# Side-chain swaps in a nanobody against ketopantoate hydroxymethyltransferase

The starting design is a nanobody (VHH) modelled against ketopantoate hydroxymethyltransferase from Bacillota, possibly a single domain of it. All structures are computed, and any change in binding described here is a prediction rather than a measurement.

Target: MIPITFLEDVADYVDGRITKVVLNGYYEITDFDVKQVREGIINMEYKVHNGAVPLITLIELRDSSNNVISSNNVYVPITTDTIITQTIRVKEG

Starting design: QVQLQESGGGLVQPGGSLRLSCAASGLTGIILLDGWFRQAPGKEREFVAMIDVLVGITDYADSVKGRFTISRDNGKNTVYLQMDSLKPEDTAVYYCAALVIEAVGPFGLEVYFSWGQGTQVTVSS

The two are predicted to dock like this:
């Protein structure tokens, strides 16, 4: 049994659930340049190639069954190969 | 932030049953885990049961396996704990807990546990 009240274990749990990024509800990215947990922070970097999506308006993190774990409304025009960095911070509620 | 409200506690005889409910309001993100913890007087808060909201996988403390059942109505953002075959050692304040992930700006996210105020369960003859 994983102790849900331990903050360090929460970040590992959330990181383990995230397997893909979905842009605008349709464009999938499964290759992360960085996906790591350090001190209760999950850091993710991934590349969006020029020509893949001209404008990003929605970034979802999903599991392998396509359940939406999180959702961010954004405005990112893609006019050149672009690296996206997202952070997830575990905090006490 | 999400607010959690428990209900369904009370006084019951050994061998009896109770059903706890916990409704979430003010949610601006996604609940990943819903669960129940309990705290008896003079003891630390302990895990009782949890459900992974997206997948439906459940987990239970050994002391309640086979007697307690966690379930969730995802449409109402409400988690339930069916407690059967209650024993005096189940006497405690029961707290609802939710693991929430939500957006903080365009590229940031936060993950946190939120807790209800608790509902008293007393098992006594």
């Amino acid at each position: 049994m994983i102790p849900i009240t331990f903050l360090e274990d929460v970040a590992d749990y959330v990181d383990g659930r995230i397997t893909k990024v979905v842009l605008n509800g349709y464009y999938e990215i499964t290759d992360f340049d960085v996906k790591q947990v350090r001190e209760g922070i999950i850091n993710m970097e991934y590349k969006v190639h020029n020509g893949a999506v001209p404008l990003i308006t929605l970034i979802e993190l999903r599991d392998s069954s396509n359940n939406v774990i999180s959702s961010n409304n954004v405005y990112v025009p893609i006019t050149t190969d672009t690296i996206i960095t997202q952070t997830i911070r575990v905090k006490e509620g | 932030q999400v607010q959690l409200q428990e209900s369904g506690g009370g006084l019951v005889q050994p061998g009896g049953s109770l059903r706890l409910s916990c409704a979430a309001s003010g949610l601006t993100g996604i609940i990943l885990l819903d669960g129940w913890f309990r705290q008896a007087p003079g003891k630390e808060r302990e895990f009782v049961a949890m459900i992974d909201v997206l997948v439906g996988i459940t987990d239970y403390a050994d002391s309640v396996k086979g007697r307690f059942t966690i379930s969730r109505d995802n449409g109402k953002n409400t988690v339930y704990l069916q407690m059967d075959s209650l024993k005096p050692e189940d006497t405690a304040v029961y707290y609802c807990a939710a693991l929430v992930i939500e957006a903080v700006g365009p590229f940031g996210l936060e993950v946190y546990f939120s807790w209800g105020q608790g509902t008293q369960v007393t098992v006594s003859s």

Residues are numbered sequentially along each chain, not by an antibody scheme. The binder's CDR3 runs alongside a target strand, pairing backbone to backbone with T87, R89 and K91, and also reaches the neighbouring strand at I69 to N72. CDR1 and CDR2 meet the target's N67 to I69 stretch and a helix bearing Y13 and R17. Each round makes one swap in the working design, the best so far, and is compared with it.

## Round 1: D52I

Binder D52, in CDR2, hydrogen bonds to target Y13 and forms a salt bridge with R17. With isoleucine here, the variant scores below the working design. I52 only grazes both residues, probably because a hydrocarbon side chain offers their polar groups no partner.

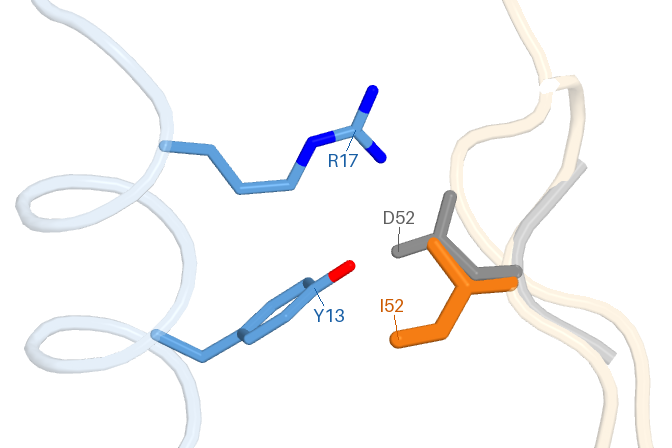
D52I beside target Y13 and R17, with the old side chain gray, the new one orange and target residues blue. These views use one predicted model apiece and draw its polar contacts as dashes; only those that persist from model to model count as bonds in the text.

## Round 2: D52Q

Glutamine next replaces the aspartate that engages target Y13 and R17. The score is essentially unchanged, and D52 stays. Q52 loses the salt bridge but hydrogen bonds to Y13 and packs against it. Together with D52I, this suggests that a polar partner for Y13 matters more than the charge.

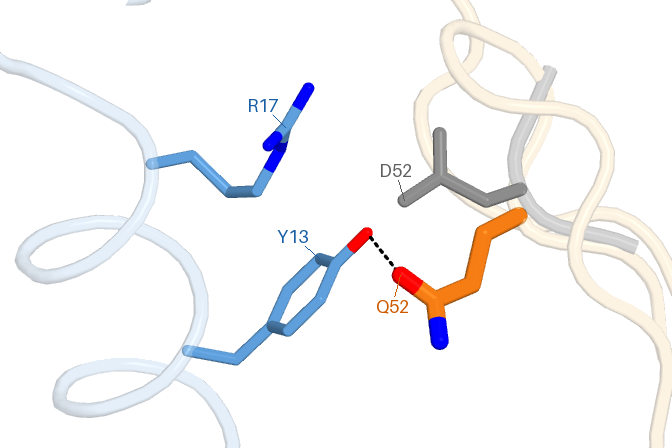
D52Q with target Y13 and R17.

## Round 3: L109P

In CDR3, L109 rests on target S70 and I88 while its backbone pairs with T87 and R89. Proline scores below leucine. P109 packs against target L61, S70 and I88, but its backbone bonds are gone. Proline lacks an amide hydrogen and constrains the chain, which likely disrupts the strand pairing.

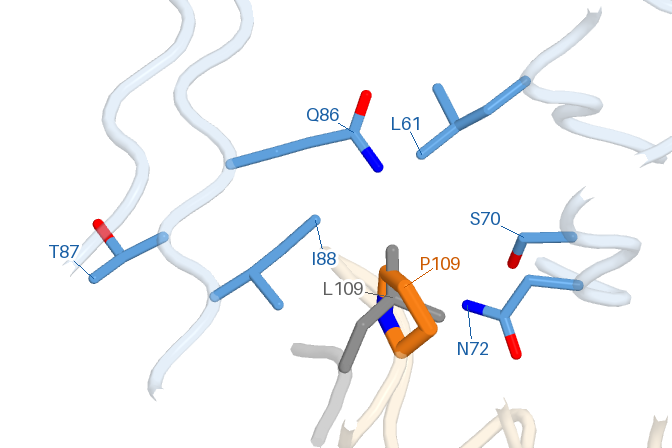
L109P with target L61, S70, T87 and I88.

## Round 4: F107K

CDR3 residue F107 lies against target I59, V74, V76, I84 and Q86, with a backbone bond to T87. The lysine swap scores below the working design. K107 makes only glancing contacts, and binder P106 comes off target V74. A flexible, charged side chain seems a poor substitute for a ring on this largely nonpolar patch.

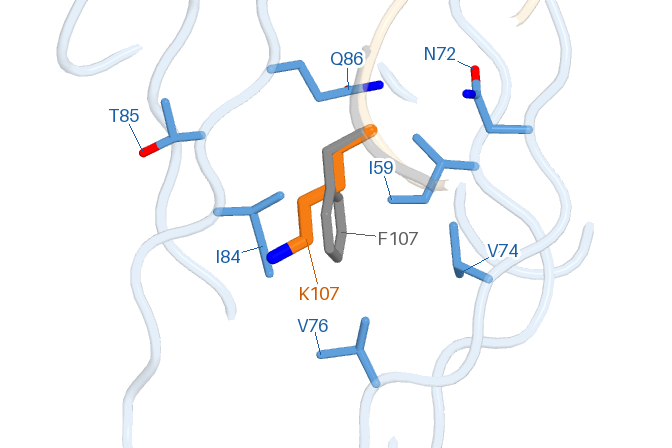
F107K with target I59, V74, V76, I84 and Q86.

## Round 5: I101S

I101, also in CDR3, packs against target I69, S70 and I88. Changing it to serine puts the variant far below the working design. S101 hydrogen bonds to the backbone of target I69, but the packing disappears, as does the bond from binder F107 to target T87. The new polar contact apparently cannot replace the lost nonpolar surface.

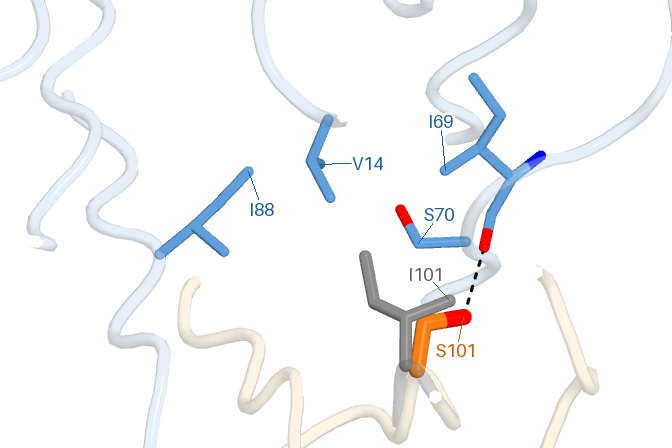
I101S with target V14, I69, S70 and I88.

## Round 6: I101T

Threonine now takes the place of I101 against target I69, S70 and I88. It scores below isoleucine. T101 makes the same bond to the I69 backbone as serine and likewise loses the packing. Its extra methyl group and isoleucine-like branching may explain the milder penalty.

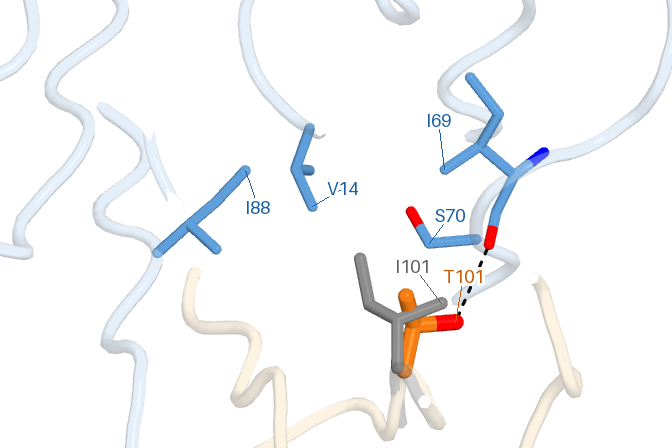
I101T with target V14, I69, S70 and I88.

## Round 7: G105V

The backbone of CDR3 residue G105 hydrogen bonds to target N72. With valine, the score falls far below that of the working design. V105 loses the bond and scarcely reaches N72, while binder I101 slips off target I69. The loop may need a backbone shape that glycine adopts easily and valine resists.

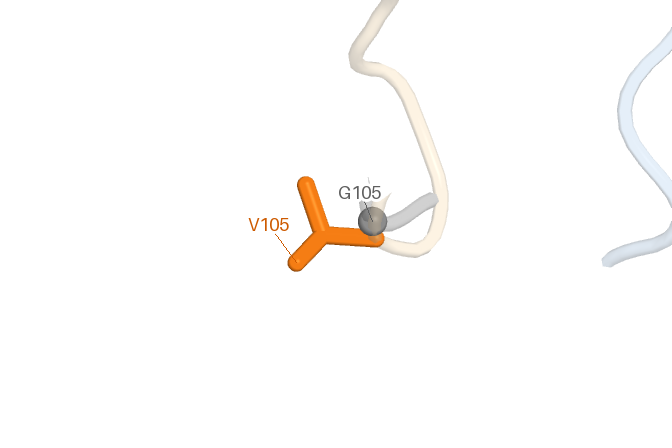
G105V, with no target residue near enough to be drawn.

## Round 8: L99I

L99, early in CDR3, touches V10 and Y13 on the target helix. Its isomer isoleucine scores below it. I99 keeps only V10, and binder F107 loses its backbone bond to target T87. Branching closer to the backbone may shorten the side chain's reach and unsettle the loop.

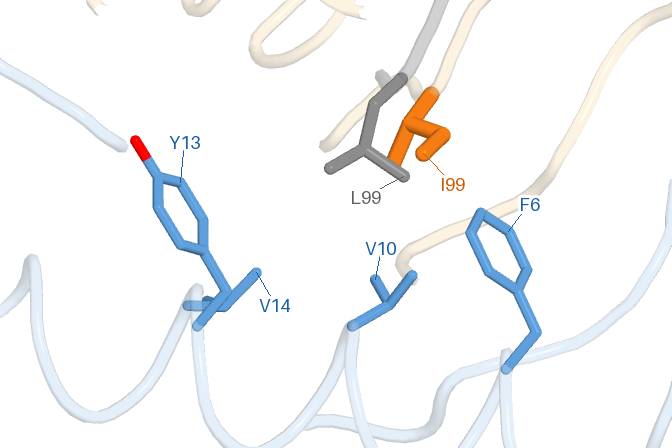
L99I with target F6, V10, Y13 and V14.

## Round 9: L99W

Tryptophan is tried in place of the leucine on target V10 and Y13. The variant scores level with the working design and is not kept. W99 also gives up Y13, but covers target I4, L7, V10 and V90. That broader packing may offset losses elsewhere, including those of binder V111 on target V14 and I88.

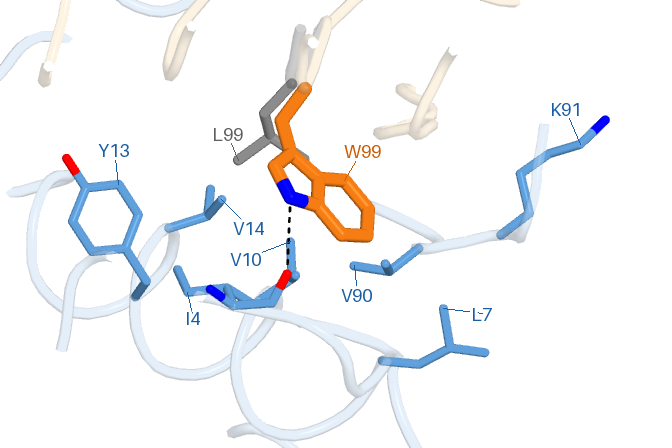
L99W with target I4, L7, V10, Y13 and V90.

## Round 10: L109M

L109, which touches target S70 and I88 and pairs with T87 and R89, becomes methionine. The score hardly moves, so leucine remains. M109 leaves S70 but keeps I88 and the backbone bonds. Set beside proline, this points to strand pairing as the position's main requirement.

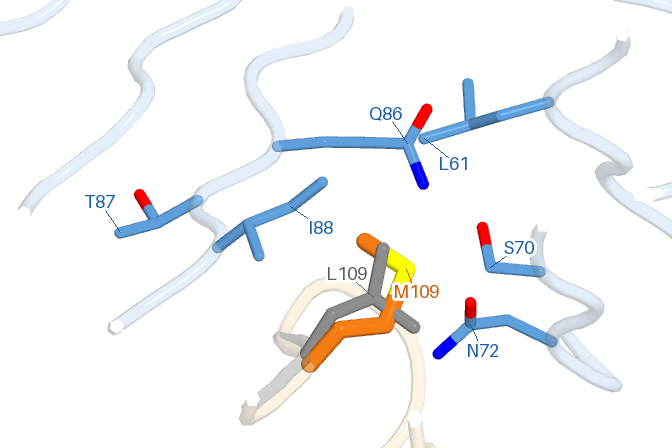
L109M with target S70, T87 and I88.

## Round 11: I101P

Proline is substituted for I101, the contact with target I69, S70 and I88. The result scores below the working design. P101 merely brushes I69, and binder G108 loses its bond to target N72. The compact ring is nonpolar, but probably too short to fill the space and may distort the loop.

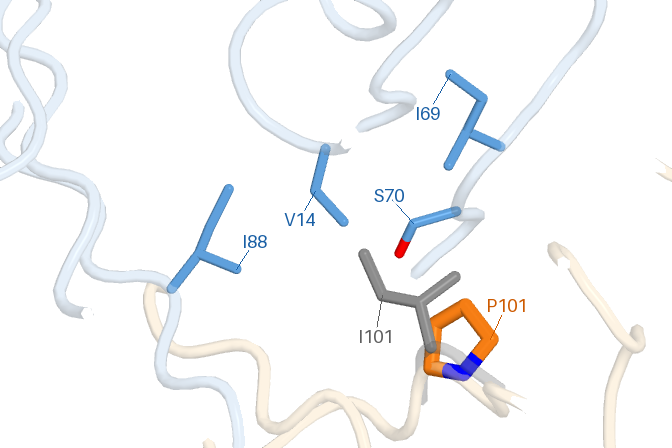
I101P with target V14, I69, S70 and I88.

## Round 12: V111I

CDR3 residue V111 packs on target V14, I88 and V90, and its backbone pairs with R89 and K91. Isoleucine scores about the same and is not carried forward. I111 retains these contacts and adds target V10, but binder I101 loses target I69 and S70. The added bulk may simply trade one contact for another.

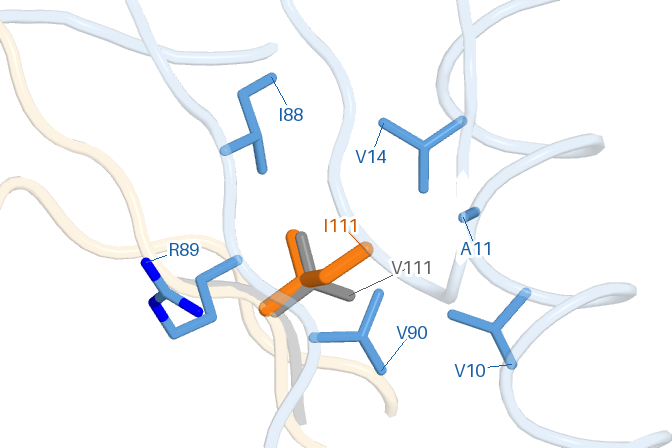
V111I with target V10, V14, I88, R89 and V90.

## Round 13: I101F

Phenylalanine replaces I101 at its site on target I69, S70 and I88. This variant scores far below the working design. F101 touches target V14 and I69 but neither S70 nor I88, and binder G105 loses its bond to target N72. With smaller residues also faring poorly, the site appears to select for shape as well as hydrophobicity.

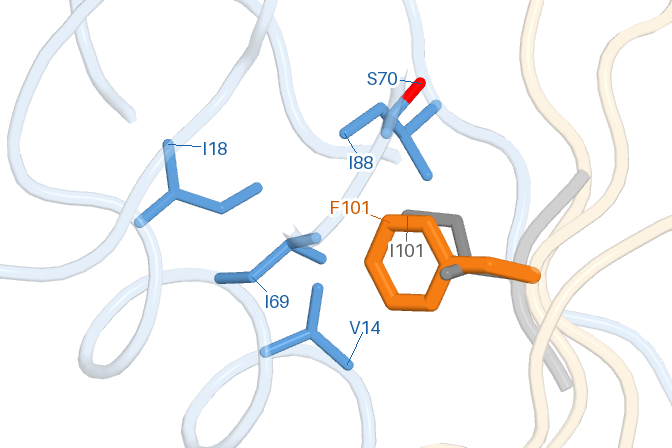
I101F with target V14, I18, I69, S70 and I88.

## Round 14: L54H

In CDR2, L54 lies against target N67 and I69. The histidine variant scores above the working design and takes its place. H54 leaves I69, stays on N67 and hydrogen bonds to target R17. A polar ring plausibly suits these polar neighbours better than leucine does. Nearby packing shifts too, with binder I30 moving from target I69 to S70.

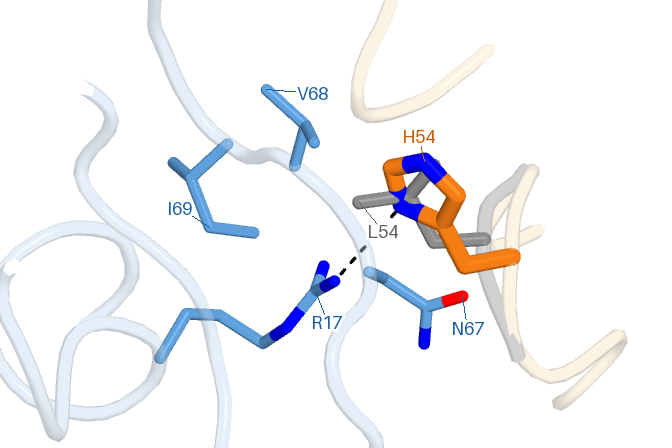
L54H with target R17, N67, V68 and I69.

## Round 15: L33Y

CDR1 residue L33 packs against target Y13. Tyrosine here scores below the working design, which now carries H54. Y33 still touches Y13 and gains no other partner, while binder L109 loses target N72 and binder V111 loses target I88. The larger ring may nudge CDR3 out of place.

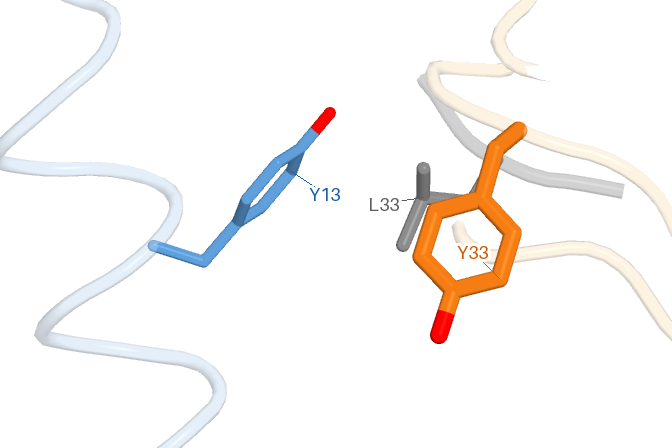
L33Y with target Y13.

## Round 16: L33W

The same leucine on target Y13 is swapped for tryptophan. This also scores below the working design. W33 keeps the Y13 contact, and binder V111 trades target I88 for V90. Both aromatics seem to add bulk without useful packing, though the contacts do not fully explain the drop.

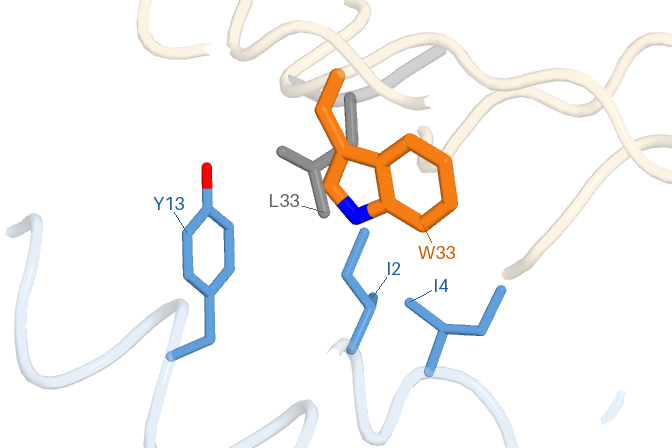
L33W with target I2, I4 and Y13.

## Round 17: V111A

In the working design, V111 now touches target V10, V14 and I88 and still pairs with R89 and K91. Alanine scores above valine and is kept. A111 preserves the backbone bonds and packs only on target V90. Binder L32 reaches target V14 and framework residue F37 reaches target I2, although binder H54 loses its bond to R17 and binder I101 leaves I88. A smaller side chain may let the binder settle differently, but these mixed changes leave the cause uncertain.

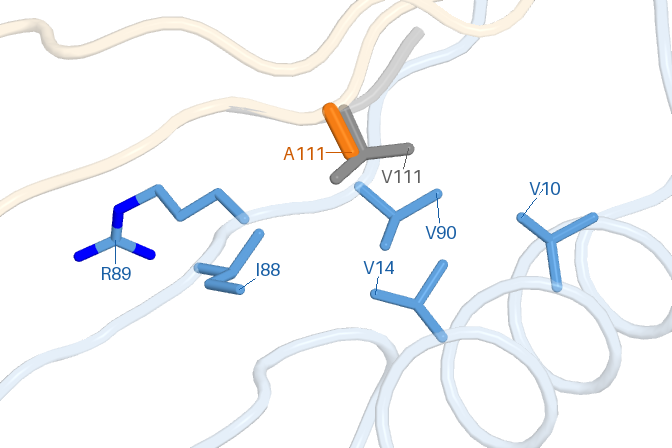
V111A with target V10, V14, I88, R89 and V90.

## The resulting design

The best design combines L54H and V111A. It scores far above the starting design, and its interface is predicted with confidence.

Final design: QVQLQESGGGLVQPGGSLRLSCAASGLTGIILLDGWFRQAPGKEREFVAMIDVHVGITDYADSVKGRFTISRDNGKNTVYLQMDSLKPEDTAVYYCAALVIEAVGPFGLEAYFSWGQGTQVTVSS

CDR3 still pairs with the target strand. Binder F113 now packs on target I2, F6, L7, V10 and E92, and framework residues F37, F47 and W115 meet the target's N-terminal region. H54 touches only target N67, so its bond to R17 is not a lasting feature.

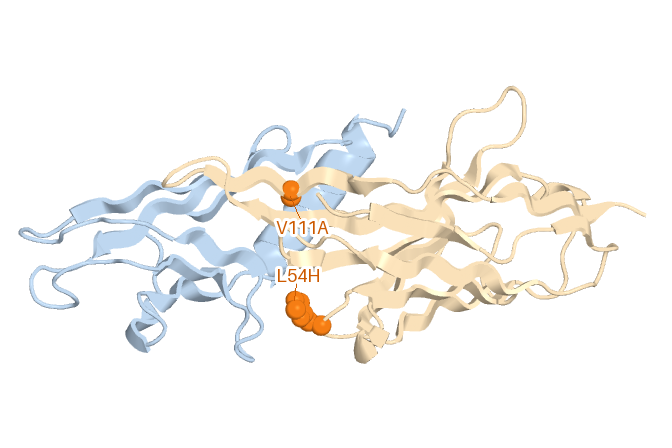
The final complex, with the target pale blue, the binder pale orange and side chains that differ from the start as orange spheres.

## What this target wants from a binder

The predictions favor a CDR3 that pairs with target T87, R89 and K91 and holds N72 through its backbone. Within that loop they favor glycine at 105, phenylalanine at 107 for the nonpolar patch around target I59, V76 and I84, and isoleucine at 101. Leucine or methionine suits 109, and leucine or tryptophan suits 99. At 111, alanine is preferred to valine in the design carrying H54.

Outside CDR3, they favor a hydrogen-bonding partner for target Y13 at binder position 52, either aspartate or glutamine, along with histidine at 54 and leucine at 33.

The swaps predicted to weaken binding show what to avoid: proline at 109, valine at 105, lysine at 107, isoleucine at 52 or 99, large aromatics at 33, and small, polar or aromatic replacements at 101.